# Editing a minibinder against a hemerythrin-like protein

How does a small protein hold on to a surface crowded with charge? The target, a hemerythrin-like domain-containing protein from Betaproteobacteria, offers a largely helical site where arginines, a lysine and acidic residues lie among alanines and other nonpolar side chains. Charged groups give up favorable contact with water when buried, so a binder has to cover the nonpolar surface while finding partners for the charges around it.

Target sequence: MTNPMLSGGDAATFDDPLAMLLACHVRIRKQLATLARLERHLPEHGHDEDARAAARAILRYFDSAAVQHHEDEEASLLPRLVARAADARPLADRLLREHGELAARWRSLRPLLSGIAAAQRSVLPPKLVHDIASAYRAHIEVEESELIPLARATLPAGEIAAIGREMAERRGVAIPG

Starting binder, 67 residues: MKLSYEELYAEYQRLKRLALTGKISSKTYFDKIDELYDKNDAEFMDYYFDLITPFDLREEIKKYKKQ

A model of the two together, with the target as the first chain:
């Protein structure tokens, strides 16, 4: 019997690493939506059980999976793309800069979410929430409209497979062989 | 000893079903998901599992009760 999770309805696999990167964008958008709902929830409900669970989920996602998503691009995808298409360097430089800006915005938001999760805070600044969500959405729109299509057009199958292996290794996951 | 990918997915699905059918609270569900991550260093769950986020679980429970 085949493993339904690997053949699945849940996500793209590391056999198609570019589709996996796109699947991560879906998850990022879900977390940003949860963040927006948390910000609206707090004035009426404070740090109730739902708010604390939301804060913990957002913290776990952006401290782990979101970081790994940027590492996939920075360490595995972008160097290969630039090596094969020198014209991609301005796009790569832009995306690296944006990763740094997103990380800085996350560092500002993270302690506020930690306070909510610990039942010590019941406010999120609306501007900070809006700004990080807008910056993230604009960033992943560039990746979806420019980065991924260029990678598909430029990278041969062997390099795509190498990216997938590196993504799986980064996460401690074995790729069927 | 860490759970395998298949064991993690099965446990996630079990917890989700318990929460949707009201057999555990939303708080218990998220506490156990956090525990599953921590005991297994299972960051890959975010890539492979389409995890129900908070607020979404509440909406799914409401939909289930209306059926």
């Amino acid at each position: 019997m085949t493993n339904p999770m690997l053949s699945g309805g849940d996500a793209a696999t590391f056999d198609d690493p570019l589709a996996m990167l796109l699947a991560c964008h879906v998850r990022i958008r879900k977390q940003l939506a949860t963040l927006a709902r948390l910000e609206r929830h707090l004035p009426e409900h404070g740090h109730d059980e739902d708010a604390r669970a939301a804060a913990r989920a957002i913290l776990r996602y952006f401290d782990s999976a979101a970081v790994q998503h940027h590492e996939d691009e920075e360490a595995s995808l972008l160097p290969r793309l630039v090596a094969r298409a020198a014209d991609a360097r301005p796009l790569a430089d832009r995306l690296l800069r944006e990763h740094g800006e997103l990380a800085a915005r996350w560092r500002s938001l993270r302690p506020l979410l930690s306070g909510i999760a610990a039942a010590q805070r019941s406010v999120l600044p609306p501007k900070l929430v809006h700004d990080i969500a807008s910056a993230y959405r604009a960033h992943i729109e560039v990746e979806e409209s420019e980065l991924i299509p260029l990678a598909r057009a430029t990278l041969p199958a062997g390099e795509i497979a190498a990216i997938g292996r590196e993504m799986a290794e980064r996460r401690g996951v074995a790729i069927p062989g | 000893m860490k759970l395998s990918y298949e064991e993690l997915y099965a446990e996630y699905q079990r917890l989700k079903r318990l929460a949707l059918t009201g057999k555990i609270s939303s708080k218990t569900y998220f506490d156990k998901i956090d525990e599953l991550y921590d005991k297994n260093d299972a960051e890959f769950m975010d890539y492979y599992f389409d995890l129900i986020t908070p607020f979404d679980l509440r909406e799914e429970i409401k939909k289930y009760k209306k059926q």

Structures and outcomes here are computed rather than measured, with each edit's effect inferred from how the interface fares in modelling.

At the start, the binder's second helix presents acidic side chains to the target's Arg56 and Arg60. Its third helix reaches toward the target's Met20, Arg27 and Tyr61, and its fourth lies near the target's Arg37, Leu38 and Ala54. Each variant is made from the running best, initially this design, and compared with it. Edits always refer to binder residues.

## Variant 1: Tyr5→Gln and Phe55→Val

What happens when aromatic rings in the first and fourth helices give way to smaller side chains?

Prediction: The modelled interface deteriorates sharply, and the starting design stays the running best. Before the edits, binder Tyr5 rests on target Met5. Binder Phe55 nestles among the target's Thr34, Arg37, Leu38, His41, Asp50 and Ala54, with a hydrogen bond to the backbone near Arg37's position or from its own backbone to that residue. The variant cannot be placed reliably on the target. Valine is plausibly too short to cover that patch, although neither edit is tested alone.

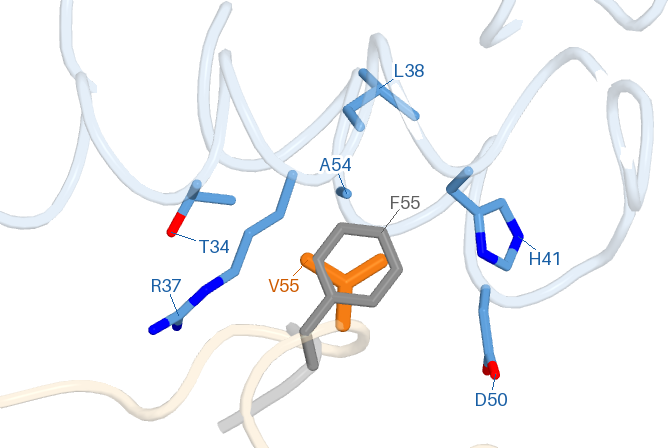
Phe55→Val beside target Arg37, Leu38, His41 and Ala54, with the old side chain in gray, the new one in orange and target residues in blue. Each close-up shows one of several predicted models, with close polar atoms joined by dashes; some don't hold up in repeat predictions, and the text doesn't count them.

## Variant 2: Leu51→Ser and Phe55→Trp

Suppose the loop before the fourth helix becomes more polar and the ring at 55 grows. How does the design fare?

Prediction: Computed binding goes up, and both edits are carried forward. Binder Ser51 keeps the backbone hydrogen bond that leucine makes with target Lys30. Trp55 still packs against the target's Arg37, Leu38, His41 and Ala54, gives up Thr34 and Asp50, and hydrogen-bonds to His41. Elsewhere, binder Tyr47 gains target Leu6 and Phe14 while losing Ala65. The broad indole may suit its patch, but it shares any credit with the serine.

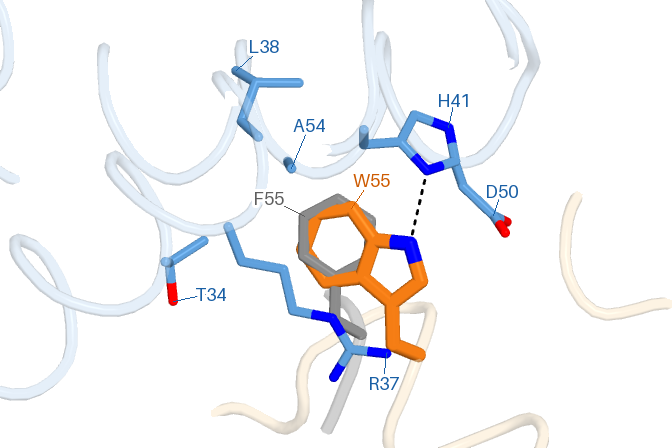
Phe55→Trp among target Thr34, Arg37, Leu38, His41, Asp50 and Ala54.

## Variant 3: Asp34→Ser, Asp41→Lys and Asp50→Ser

What follows from replacing these aspartates in the second and third helices?

Prediction: This is a poorer predicted binder, so variant 2 remains the running best. Binder Asp34 forms salt bridges with target Arg56 and Arg60, whereas serine manages only a hydrogen bond to Arg60. Binder Asp50 loses its salt bridge to target Arg27, and position 41, which only grazes target Arg171, drifts out of contact. The binder also shifts. Stripping negative charge from a face that meets arginines is a likely cause, though the cost cannot be divided among the edits.

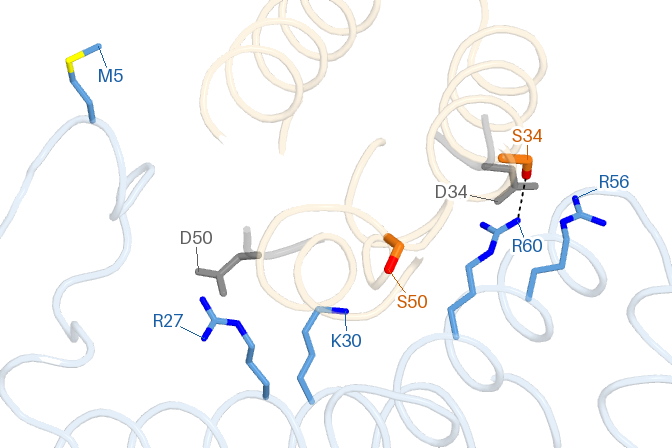
Asp34→Ser and Asp50→Ser with target Arg27, Lys30, Arg56 and Arg60.

## Variant 4: Trp55→Thr

How does a small polar residue do at position 55?

Prediction: The edit is computed to be strongly unfavorable and is dropped. Where tryptophan spans the target's Arg37, Leu38, His41 and Ala54, threonine leaves the binder with no dependable placement. Because this edit stands alone, it supports the suspicion raised by valine: a short, branched side chain probably cannot fill this space.

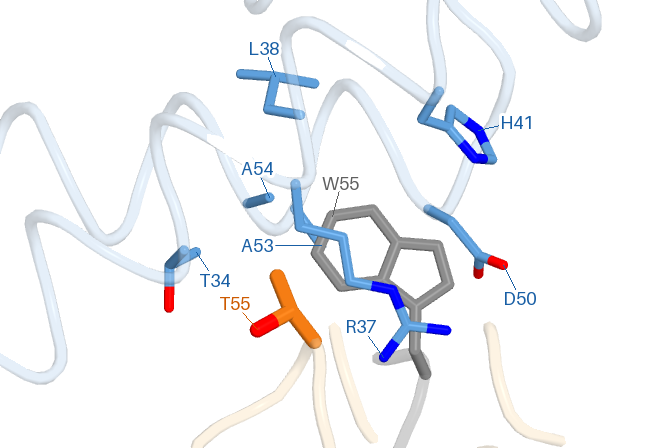
Trp55→Thr laid onto the earlier design's pose, near target Arg37, Leu38, His41 and Ala54.

## Variant 5: Glu43→Ser

What does shortening this acidic residue in the third helix do?

Prediction: Computed binding is essentially unchanged, and variant 2 stays the running best. Binder Glu43 lies against target Ser64 and Gln68, and serine retains only Ser64. The glutamate has no salt bridge to lose, which may explain the tolerance. Nearby, binder Tyr47 trades target Leu6 and Phe14 for Arg27, Ala65 and Asp72 at no evident net cost.

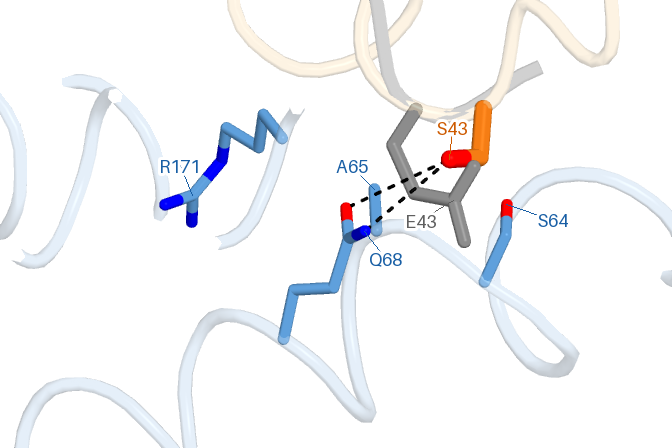
Glu43→Ser near target Ser64, Ala65, Gln68 and Arg171.

## Variant 6: Tyr5→Asn, Lys27→Tyr and Glu43→Val

What if the first, second and third helices each take an edit?

Prediction: The combination is predicted to weaken binding and is set aside. Binder Tyr5 packs on target Thr2 and hydrogen-bonds to the backbone of Asn3, while its replacement merely brushes target Val173. Binder Tyr27 keeps the lysine's contact with target Glu49, and Val43 keeps target Ser64 and Gln68. The hydrogen bond from binder Trp55 to target His41 also disappears. These contacts do not single out a culprit.

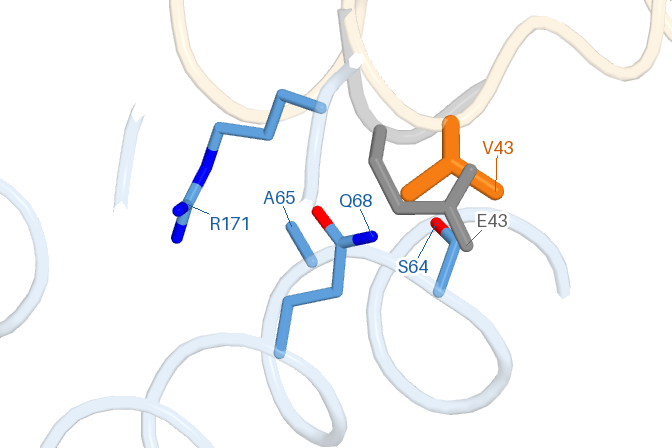
Glu43→Val near target Ser64, Gln68 and Arg171.

## Variant 7: Tyr47→Lys

How does the third helix respond to a positive charge in place of a ring?

Prediction: Computed binding falls steeply, leaving variant 2 in place. Binder Tyr47 packs on the target's nonpolar Leu6, Phe14 and Met20. Lysine loses that packing and puts its charge close to target Arg171. The binder moves, and its Asp31 parts from target Arg56. Repulsion between like charges, in otherwise greasy surroundings, is a reasonable explanation.

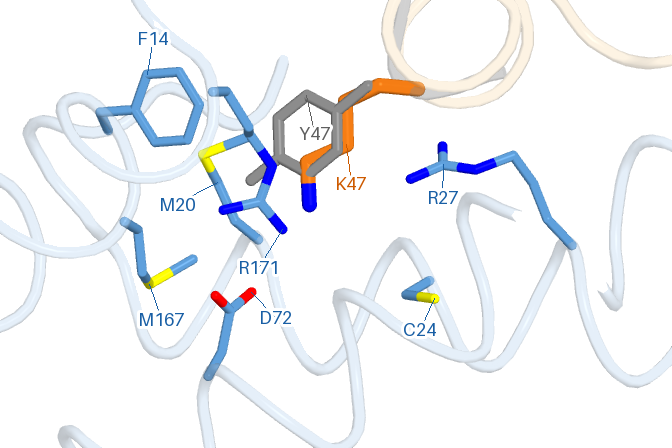
Tyr47→Lys with target Phe14, Met20, Arg27 and Arg171.

## Variant 8: Ile33→Glu, Tyr48→His and Ile52→Gln

What comes of making the second helix, the third helix and the following loop more polar?

Prediction: The result is a much poorer predicted binder, and none of the edits is kept. Binder Glu33 gains a salt bridge to target Arg60, which isoleucine only skims. His48 loses the tyrosine's light contacts, including target Leu6 and Val173, and position 52 stays on the fringe of target Lys30. The binder shifts, and its Asp31 loses target Arg56. The isoleucines may help support the binder's own fold. Whatever the cause, a new salt bridge does not guarantee a better design.

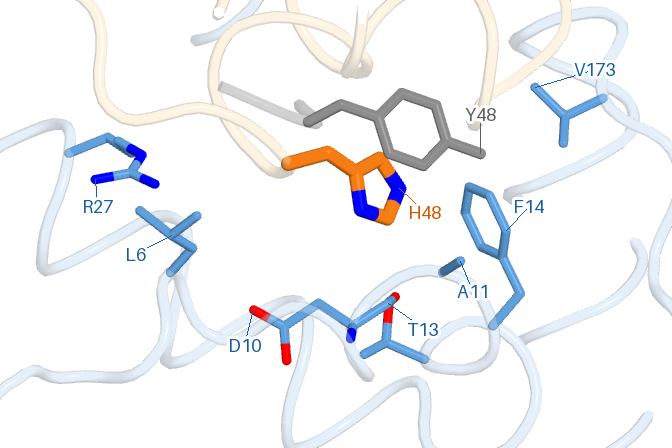
Tyr48→His near target Leu6, Phe14, Arg27 and Val173.

## Variant 9: Asp46→Glu

What difference does one extra methylene make to this acid in the third helix?

Prediction: The modelled interface improves, and Glu46 joins Ser51 and Trp55 in the running best. Like aspartate, it packs on target Tyr61 and Ala65 and keeps a backbone hydrogen bond with target Arg27. The differences lie elsewhere: binder Asp50 gains a salt bridge to target Lys30, Ser51 loses its hydrogen bond to that lysine, and Tyr47 leaves target Leu6. The longer side chain may let its neighbors settle differently, but its own contacts do not explain the gain.

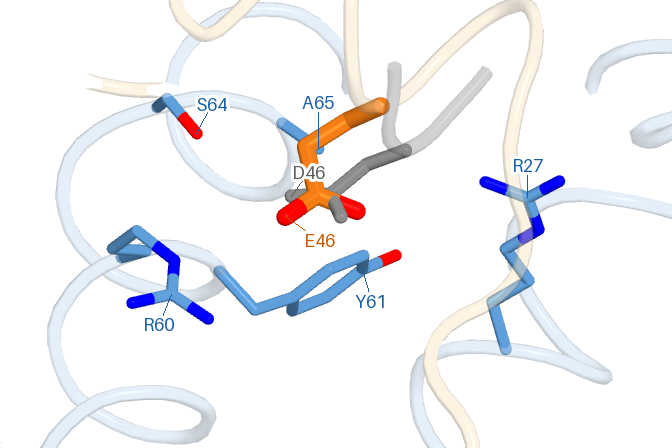
Asp46→Glu beside target Arg27, Tyr61 and Ala65.

## Variant 10: Trp55→Phe

What happens if position 55 returns to its original ring?

Prediction: The edit is predicted to weaken binding greatly, so variant 9 remains the running best. Phenylalanine keeps the target's Arg37, Leu38, His41 and Ala54 and adds Thr34 and Asp50. The binder shifts, its Thr53 leaves target Thr34, and its Asp38 pairs with target Arg60. Tryptophan is favored in this background, though the contacts do not show why. Its hydrogen bond to target His41 is already absent in variant 9.

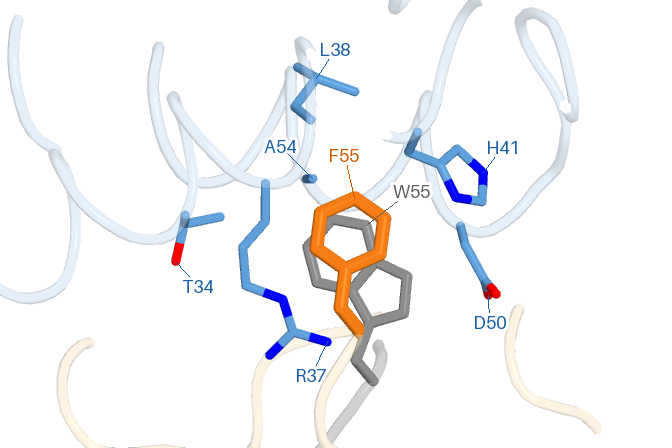
Trp55→Phe among target Thr34, Arg37, Leu38, His41, Asp50 and Ala54.

## Variant 11: Phe30→Trp and Pro54→Met

What do larger nonpolar side chains do in the second helix and at the start of the fourth?

Prediction: Computed binding drops heavily, and both edits are discarded. In the running best, binder Phe30 sits on target Ala53, and Pro54 on target Asp50 and Ala54. The variant finds no convincing position on the target. Alanines let a partner approach closely, so extra bulk may hold the helices apart. Losing proline's rigidity could also matter.

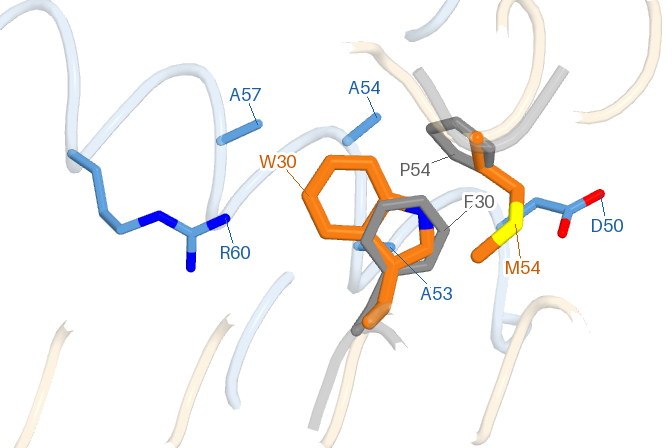
Pro54→Met and Phe30→Trp facing target Asp50, Ala53, Ala54 and Ala57.

## Variant 12: Asp50→Tyr and Trp55→Tyr

How does the binder fare with tyrosine at both positions?

Prediction: The pair is computed to be highly unfavorable and is not carried forward. Binder Asp50 pairs with target Arg27 and Lys30, and Trp55 covers the patch around target Leu38. With the tyrosines, no reliable complex emerges. The first edit removes a well-matched charge, and the second may push a hydroxyl into a tight space. Either could be responsible.

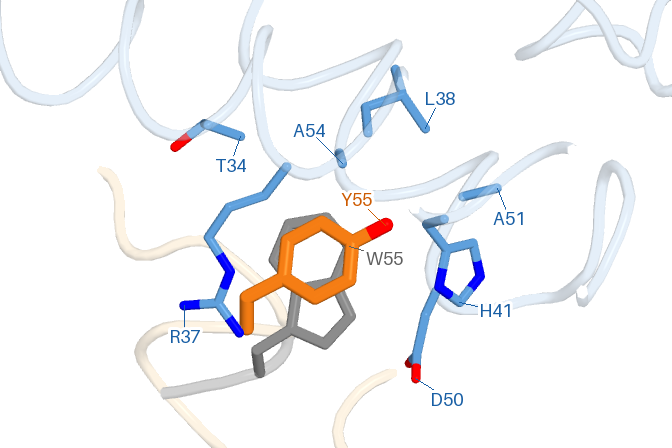
Trp55→Tyr near target Arg37, Leu38, His41 and Ala54.

## Variant 13: Glu43→Arg, Tyr47→Asp and Phe49→Tyr

What is the effect of rearranging charge and polarity along the third helix?

Prediction: The modelled interface deteriorates badly, and variant 9 holds its place. Here binder Tyr47 packs on the target's Met5, Phe14, Met20, Arg171 and Val173, whereas aspartate scarcely reaches Met20 and Arg27. Binder Arg43 only grazes target Gln68, Tyr49 loses a backbone hydrogen bond with target Arg27, and Asp50 separates from target Lys30. Together with the lysine result, this suggests that either charge suits position 47 poorly, although the other edits may contribute.

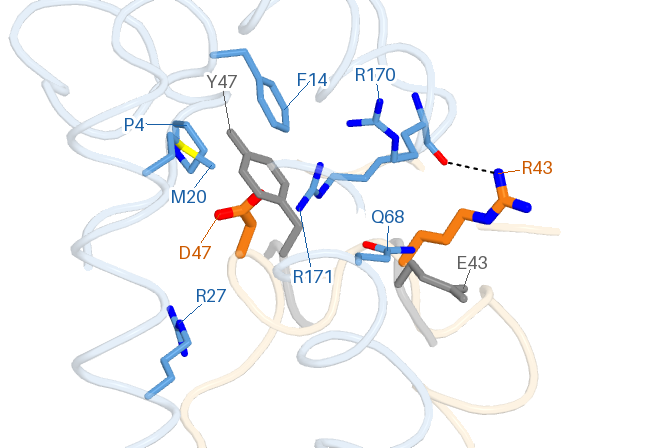
Tyr47→Asp and Glu43→Arg with target Phe14, Met20, Arg27, Gln68 and Arg171.

## Variant 14: Asp34→Tyr, Tyr47→Phe and Ser51→Trp

What if aromatic residues go into the second helix and the loop while position 47 sheds its hydroxyl?

Prediction: This is a far poorer predicted binder, and the running best is unchanged. Binder Tyr34 lies against target Arg60 but cannot replace the aspartate's salt bridges to Arg56 and Arg60. Phe47 keeps target Met20 and adds Cys24 while losing the tyrosine's other packing. Trp51 reaches target Arg27, where serine has no steady partner. The binder shifts, and its Asp50 loses both target Arg27 and Lys30. As in variant 3, broken charge pairs at 34 and 50 are a plausible cause.

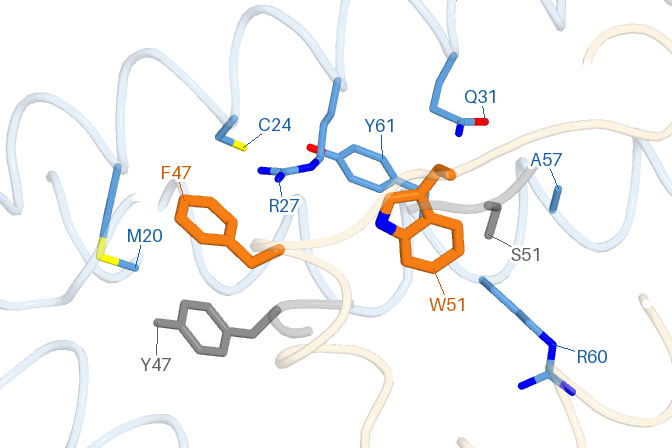
Tyr47→Phe and Ser51→Trp with target Met20, Cys24, Arg27 and Tyr61.

## Variant 15: Tyr5→Lys, Tyr47→Ile and Trp55→Phe

What results when both tyrosines are replaced and the ring at 55 shrinks?

Prediction: The combination is predicted to strengthen binding, and it becomes the running best. Binder Tyr5 only brushes target Asn3 and Pro4, and Lys5 has no steady partner. Ile47 gives up the tyrosine's packing altogether. Phe55 again adds target Thr34 and Asp50 to the tryptophan's contacts.

The binder settles into a different position. Its Glu43 leaves target Ser64 and Gln68, and Glu46 loses its hydrogen bond with target Arg27. Meanwhile its Tyr48 reaches target Ala57, Phe30 adds target Glu49, and Asp38 pairs with target Arg60. Trp55→Phe alone is strongly unfavorable on the same parent, so the accompanying edits change the result, perhaps by allowing this new seating.

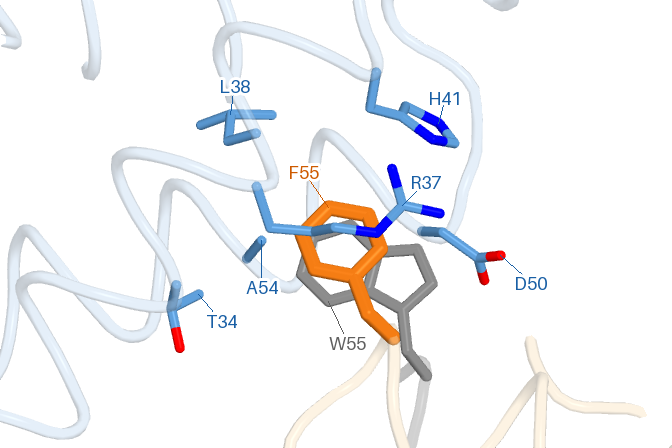
Trp55→Phe with target Thr34, Arg37, Leu38, His41, Asp50 and Ala54.

## What this target wants from a binder

Variant 15 is the best design overall, a far better predicted binder than the start, with a confidently modelled interface. Its net edits are Tyr5→Lys, Asp46→Glu, Tyr47→Ile and Leu51→Ser.

Final sequence: MKLSKEELYAEYQRLKRLALTGKISSKTYFDKIDELYDKNDAEFMEIYFDSITPFDLREEIKKYKKQ

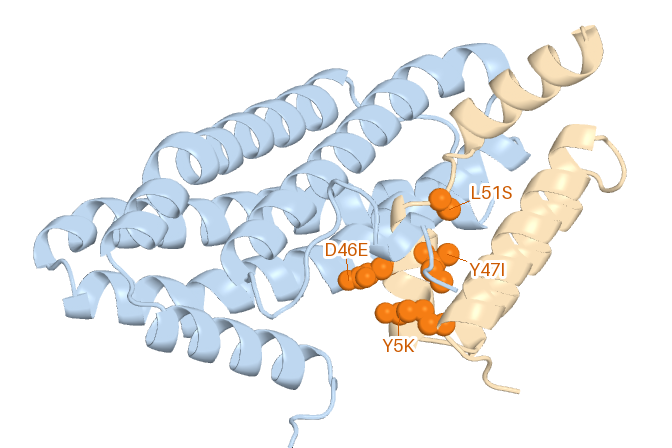
The whole final complex, with the target in pale blue, the binder in pale orange and side chains that differ from the start as orange spheres.

The predictions favor a large aromatic residue at binder position 55, against the target's Arg37, Leu38, His41 and Ala54. The choice between phenylalanine and tryptophan depends on the rest of the binder. They also favor keeping Phe30 and Pro54 against the target's alanines. In the final model, binder Tyr48 and Phe49 add packing around target Arg60 and Tyr61.

Around this packing, the favored designs match charges. Binder Asp34 and Asp38 meet target Arg60, with Asp34 also reaching Arg56. Binder Asp50 meets target Arg27, and binder Arg58 meets target Asp50. Glutamate is preferred to aspartate at 46 where tested, position 43 tolerates serine, and tyrosines at 5 and 47 are dispensable in the right combination.

The predictions argue against a small residue at 55 and a charge at 47, especially lysine near target Arg171. On the less direct evidence of combined edits, they also disfavor removing the acids at 34 and 50 or adding bulk at 30 and 54.